Q: The target is a penicillin-binding transpeptidase domain-containing protein from Bacillaceae: QSLPYAVAGKSGTAETGKTFHNEELINKWFAGYFPADAPRYALVVVELDCPGSLTVTNDVFYDLVQKIYEFDNRDRN

The starting nanobody, numbered sequentially along its chain, is: EVQLVESGGGLVQTGGSLRLSCTASGSLSRYNNMGWYRQVPGTQYELVAGIYSFRRTKYEDSVKGRFTISRDNAKNTLYLQMNSLKPEDTGMYYCAGHDFLTGSNSWGQGTQVTVSS

Predicted complex (target, then binder):
Amino acid sequence: QSLPYAVAGKSGTAETGKTFHNEELINKWFAGYFPADAPRYALVVVELDCPGSLTVTNDVFYDLVQKIYEFDNRDRN
Amino acid sequence: EVQLVESGGGLVQTGGSLRLSCTASGSLSRYNNMGWYRQVPGTQYELVAGIYSFRRTKYEDSVKGRFTISRDNAKNTLYLQMNSLKPEDTGMYYCAGHDFLTGSNSWGQGTQVTVSS
């Protein structure tokens, strides 16, 4: 996925030890800053107690980066 | 407590179509992520389709191009349109939802889909 700001980020997954219908519930996070070479923003997205198959943590992070860029450039477009 | 109720399952011939519906006793809009799971007894639950924030959708490879997940918050309903059904699609189908803010998960009682040769 192409992003208007380059992102320096990391993700992680923590097992909770809980299950929901035989699927493990996880805590998943993505944290990053952007633009990567001249940082102006830091952002963290966390999904708690979520079935792993239903997580979209990274996609939400990237969608928010896109929206922040659109806000910053609203007067130029 | 929000309860999810699936409907629309049944017996269908190979190549046929079914449309599953999932309704809630409360508002479906509380769920940021929702999906349809299926299970043949004695196997793992399999997410066949998910619908997520910003209208993102994801599909299990074996159903891509044949199944379509959608949600209509005004009608308080999640749908799964299943076309070109195969015997391998047979299973109990469950609607599931995850509330981002509370961490709560909901799962329905399931609706049986049986695809005959």

A: All structures and binding outcomes here are computed predictions, not measurements.

Q: The first mutant makes R55D in the nanobody's CDR2 and G103A in CDR3. R55 has no steady target contact, while G103 grazes target L48 and D49. What happens?

A: Predicted binding is much stronger, and this mutant becomes the parent. A103 packs against target L48, while D55 finds no steady partner. The added methyl may improve hydrophobic packing, but the charge reversal could also contribute.

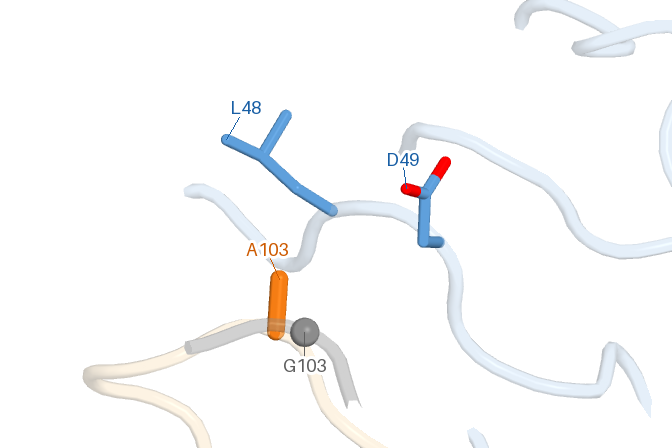
G103A beside target L48 and D49, with the old residue gray, the new orange and the target's blue. Here and below, any dashes link polar atoms that lie close in one sampled model; the description keeps to bonds found in a majority of the models.

Q: What about H98Q with S106G, both in CDR3? H98 rests against target C50, and S106 brushes target F20.

A: The pair is expected to hurt badly. No reliable binding pose emerges, so the cause is uncertain, though glutamine may fit less well than histidine's flat ring.

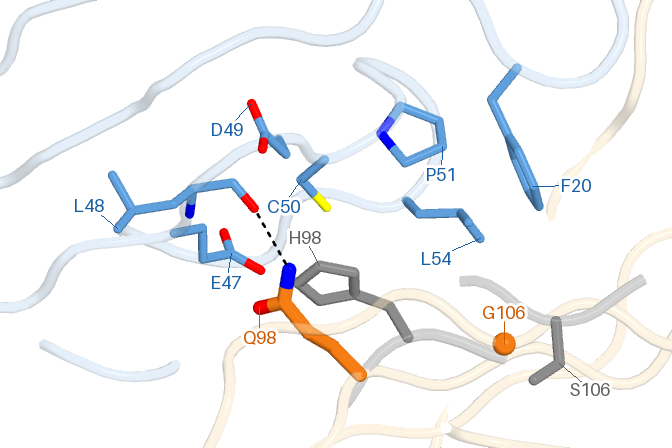
H98Q and S106G, with target F20, L48 and C50.

Q: Next come F54H in CDR2 and the reversal A103G. F54 lies against D63 and K67 on a target helix, and A103 against target L48.

A: Predicted affinity decreases. H54 has no steady contact, G103 only grazes the target, and binder K58 trades its salt bridge with target D59 for a backbone hydrogen bond to target S53. The lost packing probably outweighs gains nearby.

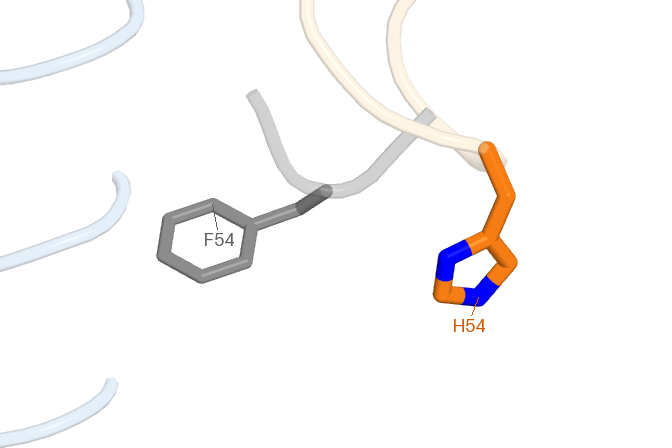
F54H, with the parent overlaid on the mutant's pose.

Q: And N33H in CDR1 with N105L in CDR3? N33 hydrogen-bonds to target E47 and the backbone of target L54. N105 touches the target's F20 and P51 and hydrogen-bonds to its D49 backbone.

A: This is computed to be highly unfavorable, and the pose is uncertain. Leucine's side chain cannot hydrogen-bond and histidine is bulkier than asparagine, so either could disrupt these polar contacts.

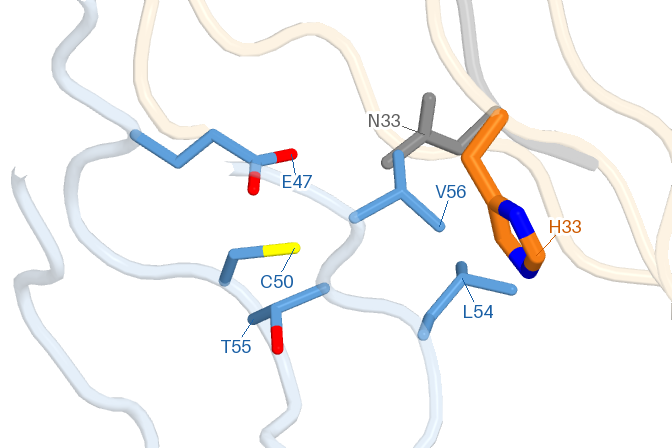
N33H overlaid on the parent's pose, near target E47 and L54.

Q: How do H98R and F100Y fare in CDR3? The old rings touch target C50 and E47, respectively.

A: The mutant is predicted to bind far worse, with no dependable pose. Arginine may be too long here despite the acidic target residues nearby, but tyrosine's hydroxyl could also interfere.

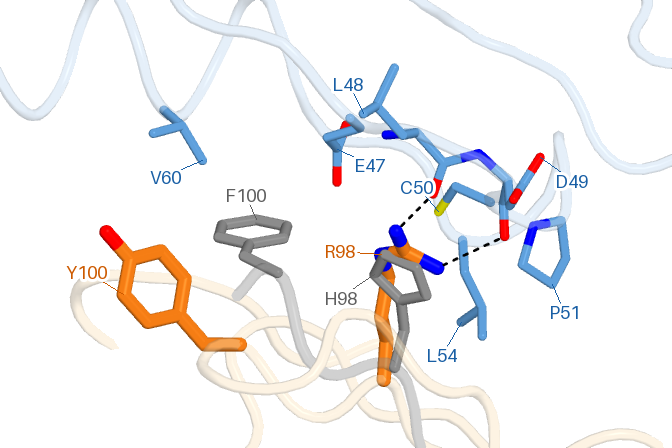
H98R and F100Y, with target E47, D49 and C50.

Q: Suppose Y52G in CDR2 accompanies H98S. Y52 covers target L54 and V56, and H98 meets target C50.

A: Predicted binding is much weaker, and the nanobody cannot be placed with confidence. Removing both rings plausibly leaves gaps in the interface.

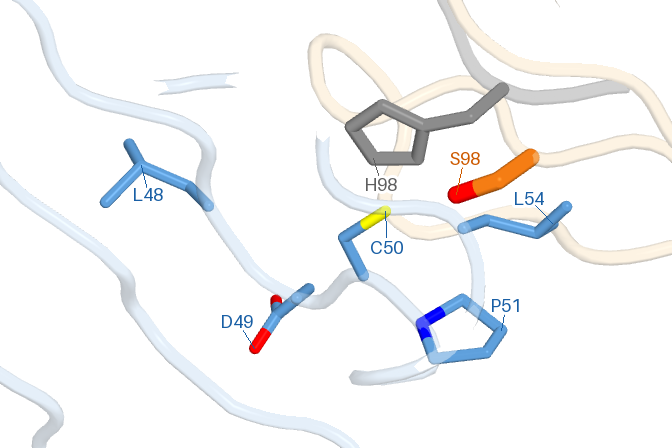
H98S, with target L48, C50 and P51.

Q: What of G35N in CDR1 plus F54Q? G35 just reaches target L54, while binder F54 leans on target D63 and K67.

A: Predicted affinity decreases sharply. Without a trustworthy pose the reasons are tentative: asparagine may crowd a tight spot, and glutamine lacks the ring's broad packing surface.

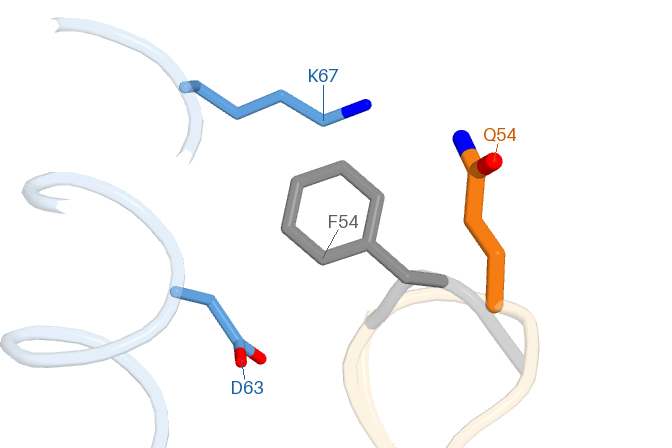
F54Q overlaid on the parent's pose, beside target D63 and K67.

Q: Another mutant pairs K58Y in CDR2 with N105Y. K58 forms a salt bridge with target D59, and N105 contacts target F20, D49 and P51.

A: These replacements are expected to hurt greatly, and no clear pose emerges. Tyrosine cannot supply lysine's charge, and it may be too large in place of N105.

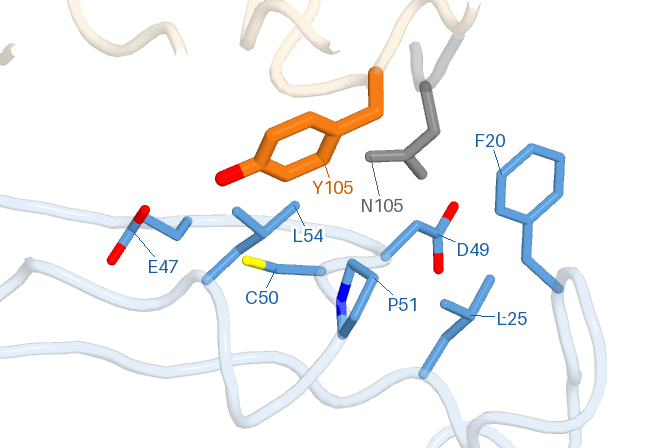
N105Y, with target F20, D49 and P51.

Q: How about Y52R with F100I? Y52 sits on target L54 and V56, and F100 on target E47.

A: Predicted binding is far weaker, and the new contacts cannot be assigned. Charged arginine seems a poor partner for two hydrophobic side chains, although F100I may share responsibility.

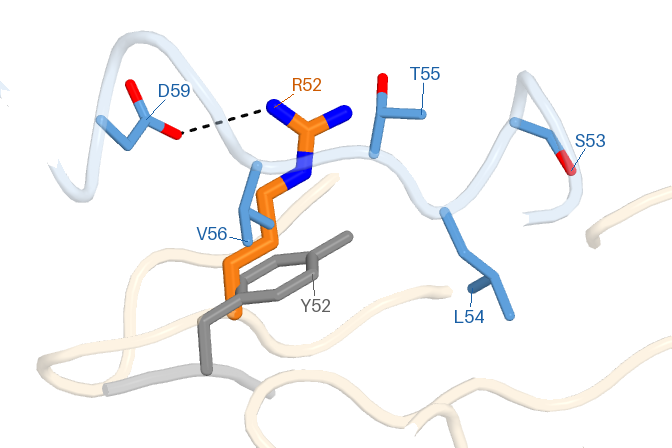
Y52R, with target L54, V56 and D59.

Q: What if R56F in CDR2 joins N105R? R56 touches target D59 and forms a salt bridge with target D63, while N105 hydrogen-bonds to the target's D49 backbone.

A: The combination is computed to be very unfavorable, leaving the pose unresolved. Losing a charge pair, overfilling the asparagine's site, or both could be responsible.

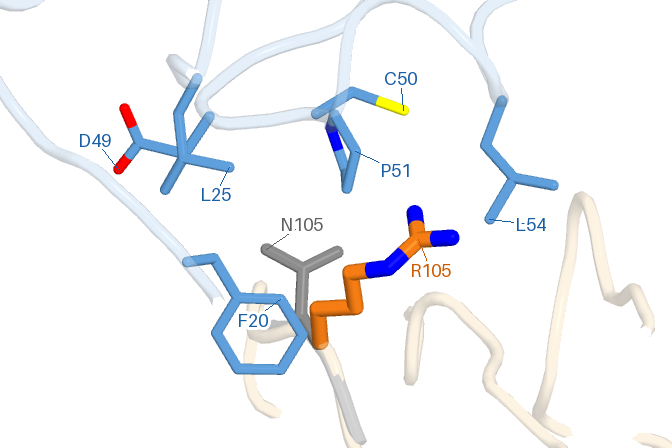
N105R overlaid on the parent's pose, near target F20, D49 and P51.

Q: And S53I in CDR2 with F100L? Binder S53 skims target V60 and D63, and F100 touches target E47.

A: This mutant is predicted to bind worse. I53 now rests on target V60, and L100 still meets target E47, so the contacts do not explain the decline.

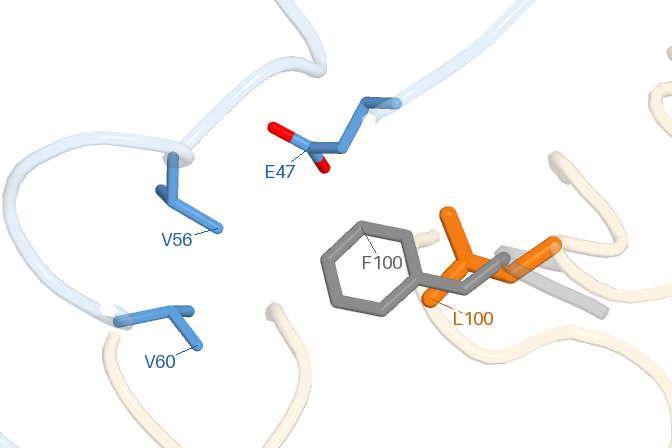
F100L, with target E47, V56 and V60.

Q: What does Y52L do alongside D99N in CDR3? Y52 covers target L54 and V56, whereas D99 has no lasting target contact.

A: Predicted affinity decreases. L52 keeps both partners, and binder Y37, K58 and W107 gain hydrogen bonds, but K58 loses its salt bridge with target D59. A smaller side chain or the removed charge may shift how the nanobody sits.

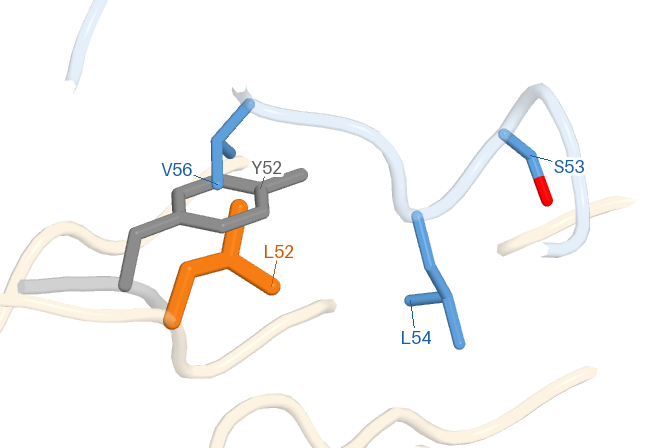
Y52L, with target S53, L54 and V56.

Q: Now take Y52F with N105I. Y52 lies on target L54 and V56, and N105 engages target F20, D49 and P51.

A: Together they are expected to hurt severely, and no pose is convincing. Phenylalanine removes only a hydroxyl, so branched, nonpolar isoleucine in place of a hydrogen-bonding asparagine is the likelier cause.

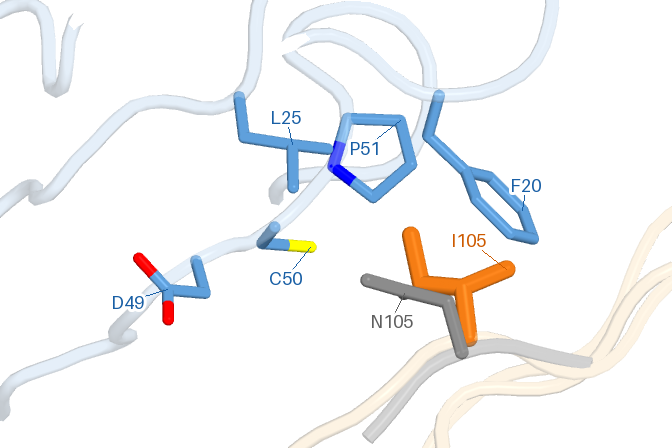
N105I overlaid on the parent's pose, beside target F20, D49 and P51.

Q: What if Y52F comes with F100P instead? The old rings meet target L54 and V56, and target E47, respectively.

A: Predicted affinity increases, and both replacements join the parent. F52 retains the hydrophobic contacts, suggesting that the hydroxyl is dispensable and that N105I drives the previous loss. P100 makes no persistent target contact. It might stiffen CDR3 in a useful shape, but neither replacement can be credited alone.

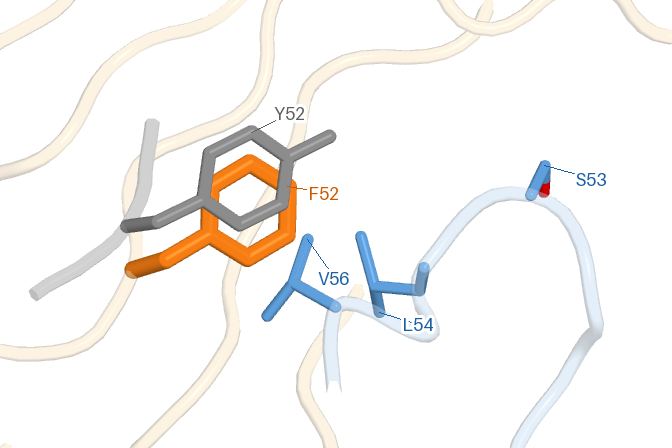
Y52F, with target S53, L54 and V56.

Q: From that parent, how do F52M and G97N fare? F52 presses on target L54 and V56, and G97 in CDR3 lightly touches the same leucine.

A: Predicted binding is much weaker. M52 keeps both partners, while N97 has no stable contact. Despite some gains elsewhere, binder F54 loses target L64 and K67, and K58 loses its salt bridge. The flexible methionine or the added bulk at 97 may loosen the hold on the target helix.

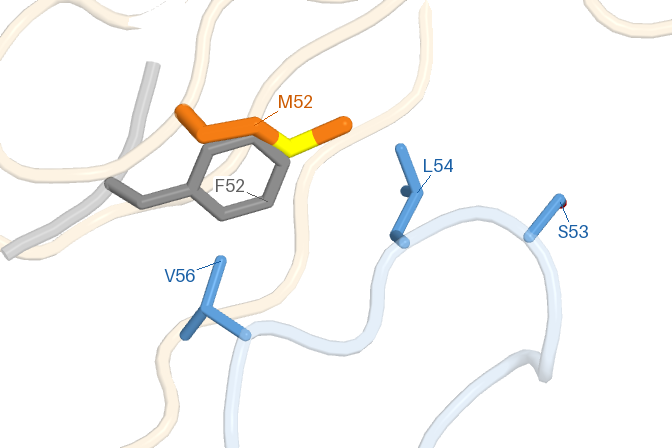
F52M, with target S53, L54 and V56.

Q: What about R56W with A103P? R56 touches target D59 and pairs with the charge of target D63, while A103 rests on target L48.

A: The pair is computed to be unfavorable. W56 lies against target V56 and D59, and P103 against target L48 and D49, but target D63 loses both its salt bridge and its contact with binder F54. Extra packing apparently fails to compensate, and proline could also strain the loop.

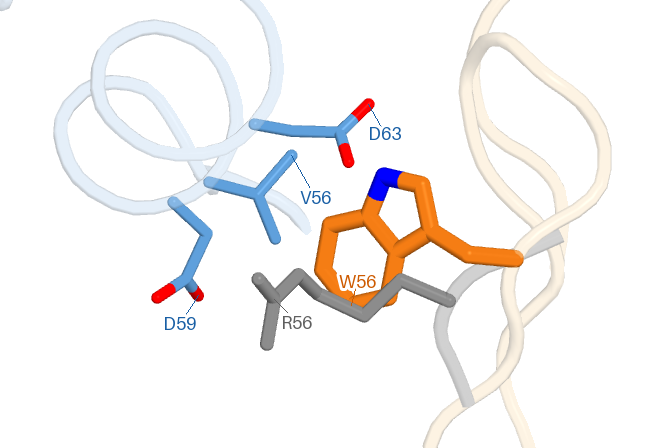
R56W, with target V56, D59 and D63.

Q: And R30S in CDR1 with S53L? R30 has no regular target partner, and binder S53 grazes target V60 and D63.

A: This mutant is predicted to bind better and becomes the parent. S30 has no steady partner either, and L53 only brushes the same two residues, so the contacts leave the gain unexplained.

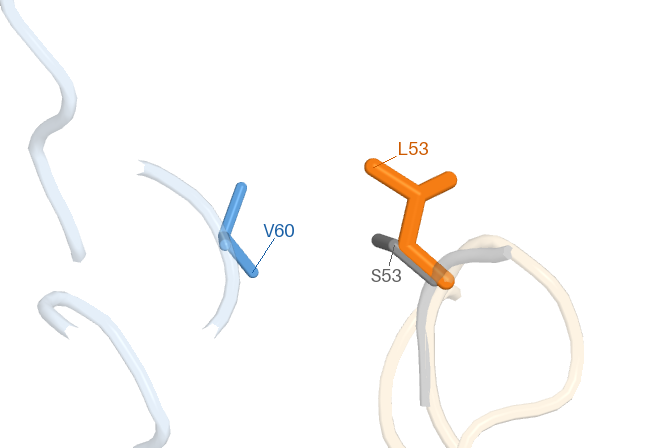
S53L beside target V60.

Q: Which design is best overall?

A: That last mutant, carrying R30S, Y52F, S53L, R55D, F100P and G103A. It has a confidently modelled interface and far stronger predicted binding than the start. Its sequence is: EVQLVESGGGLVQTGGSLRLSCTASGSLSSYNNMGWYRQVPGTQYELVAGIFLFDRTKYEDSVKGRFTISRDNAKNTLYLQMNSLKPEDTGMYYCAGHDPLTASNSWGQGTQVTVSS

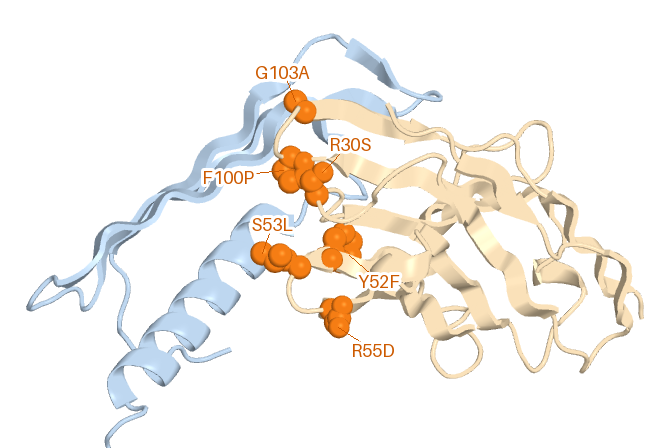
The final complex, with the target pale blue, the nanobody pale orange and the changed side chains as orange spheres.

Q: What does this target want from a binder?

A: The predictions favor hydrophobic packing flanked by closely fitted polar contacts. In CDR2, that means aromatic F52 over target L54 and V56, F54 along the helix at target D63, L64 and K67, and positive R56 and K58 opposite target D63 and D59. Binder N33, H98 and N105 supply hydrogen bonds to the target backbone, and small A103 fits against target L48. Framework residues Y37, Y45, L47 and W107 also contact the target, though no mutant varies them.

The predictions disfavor mutants that replace H98 or N105, lose the phenyl ring at 52 or 54, remove the charge at 56 or 58, or put asparagine in place of G35 or G97. Because replacements come in pairs, each preference is an inference. The favored mutants keep these central features and change mostly the periphery.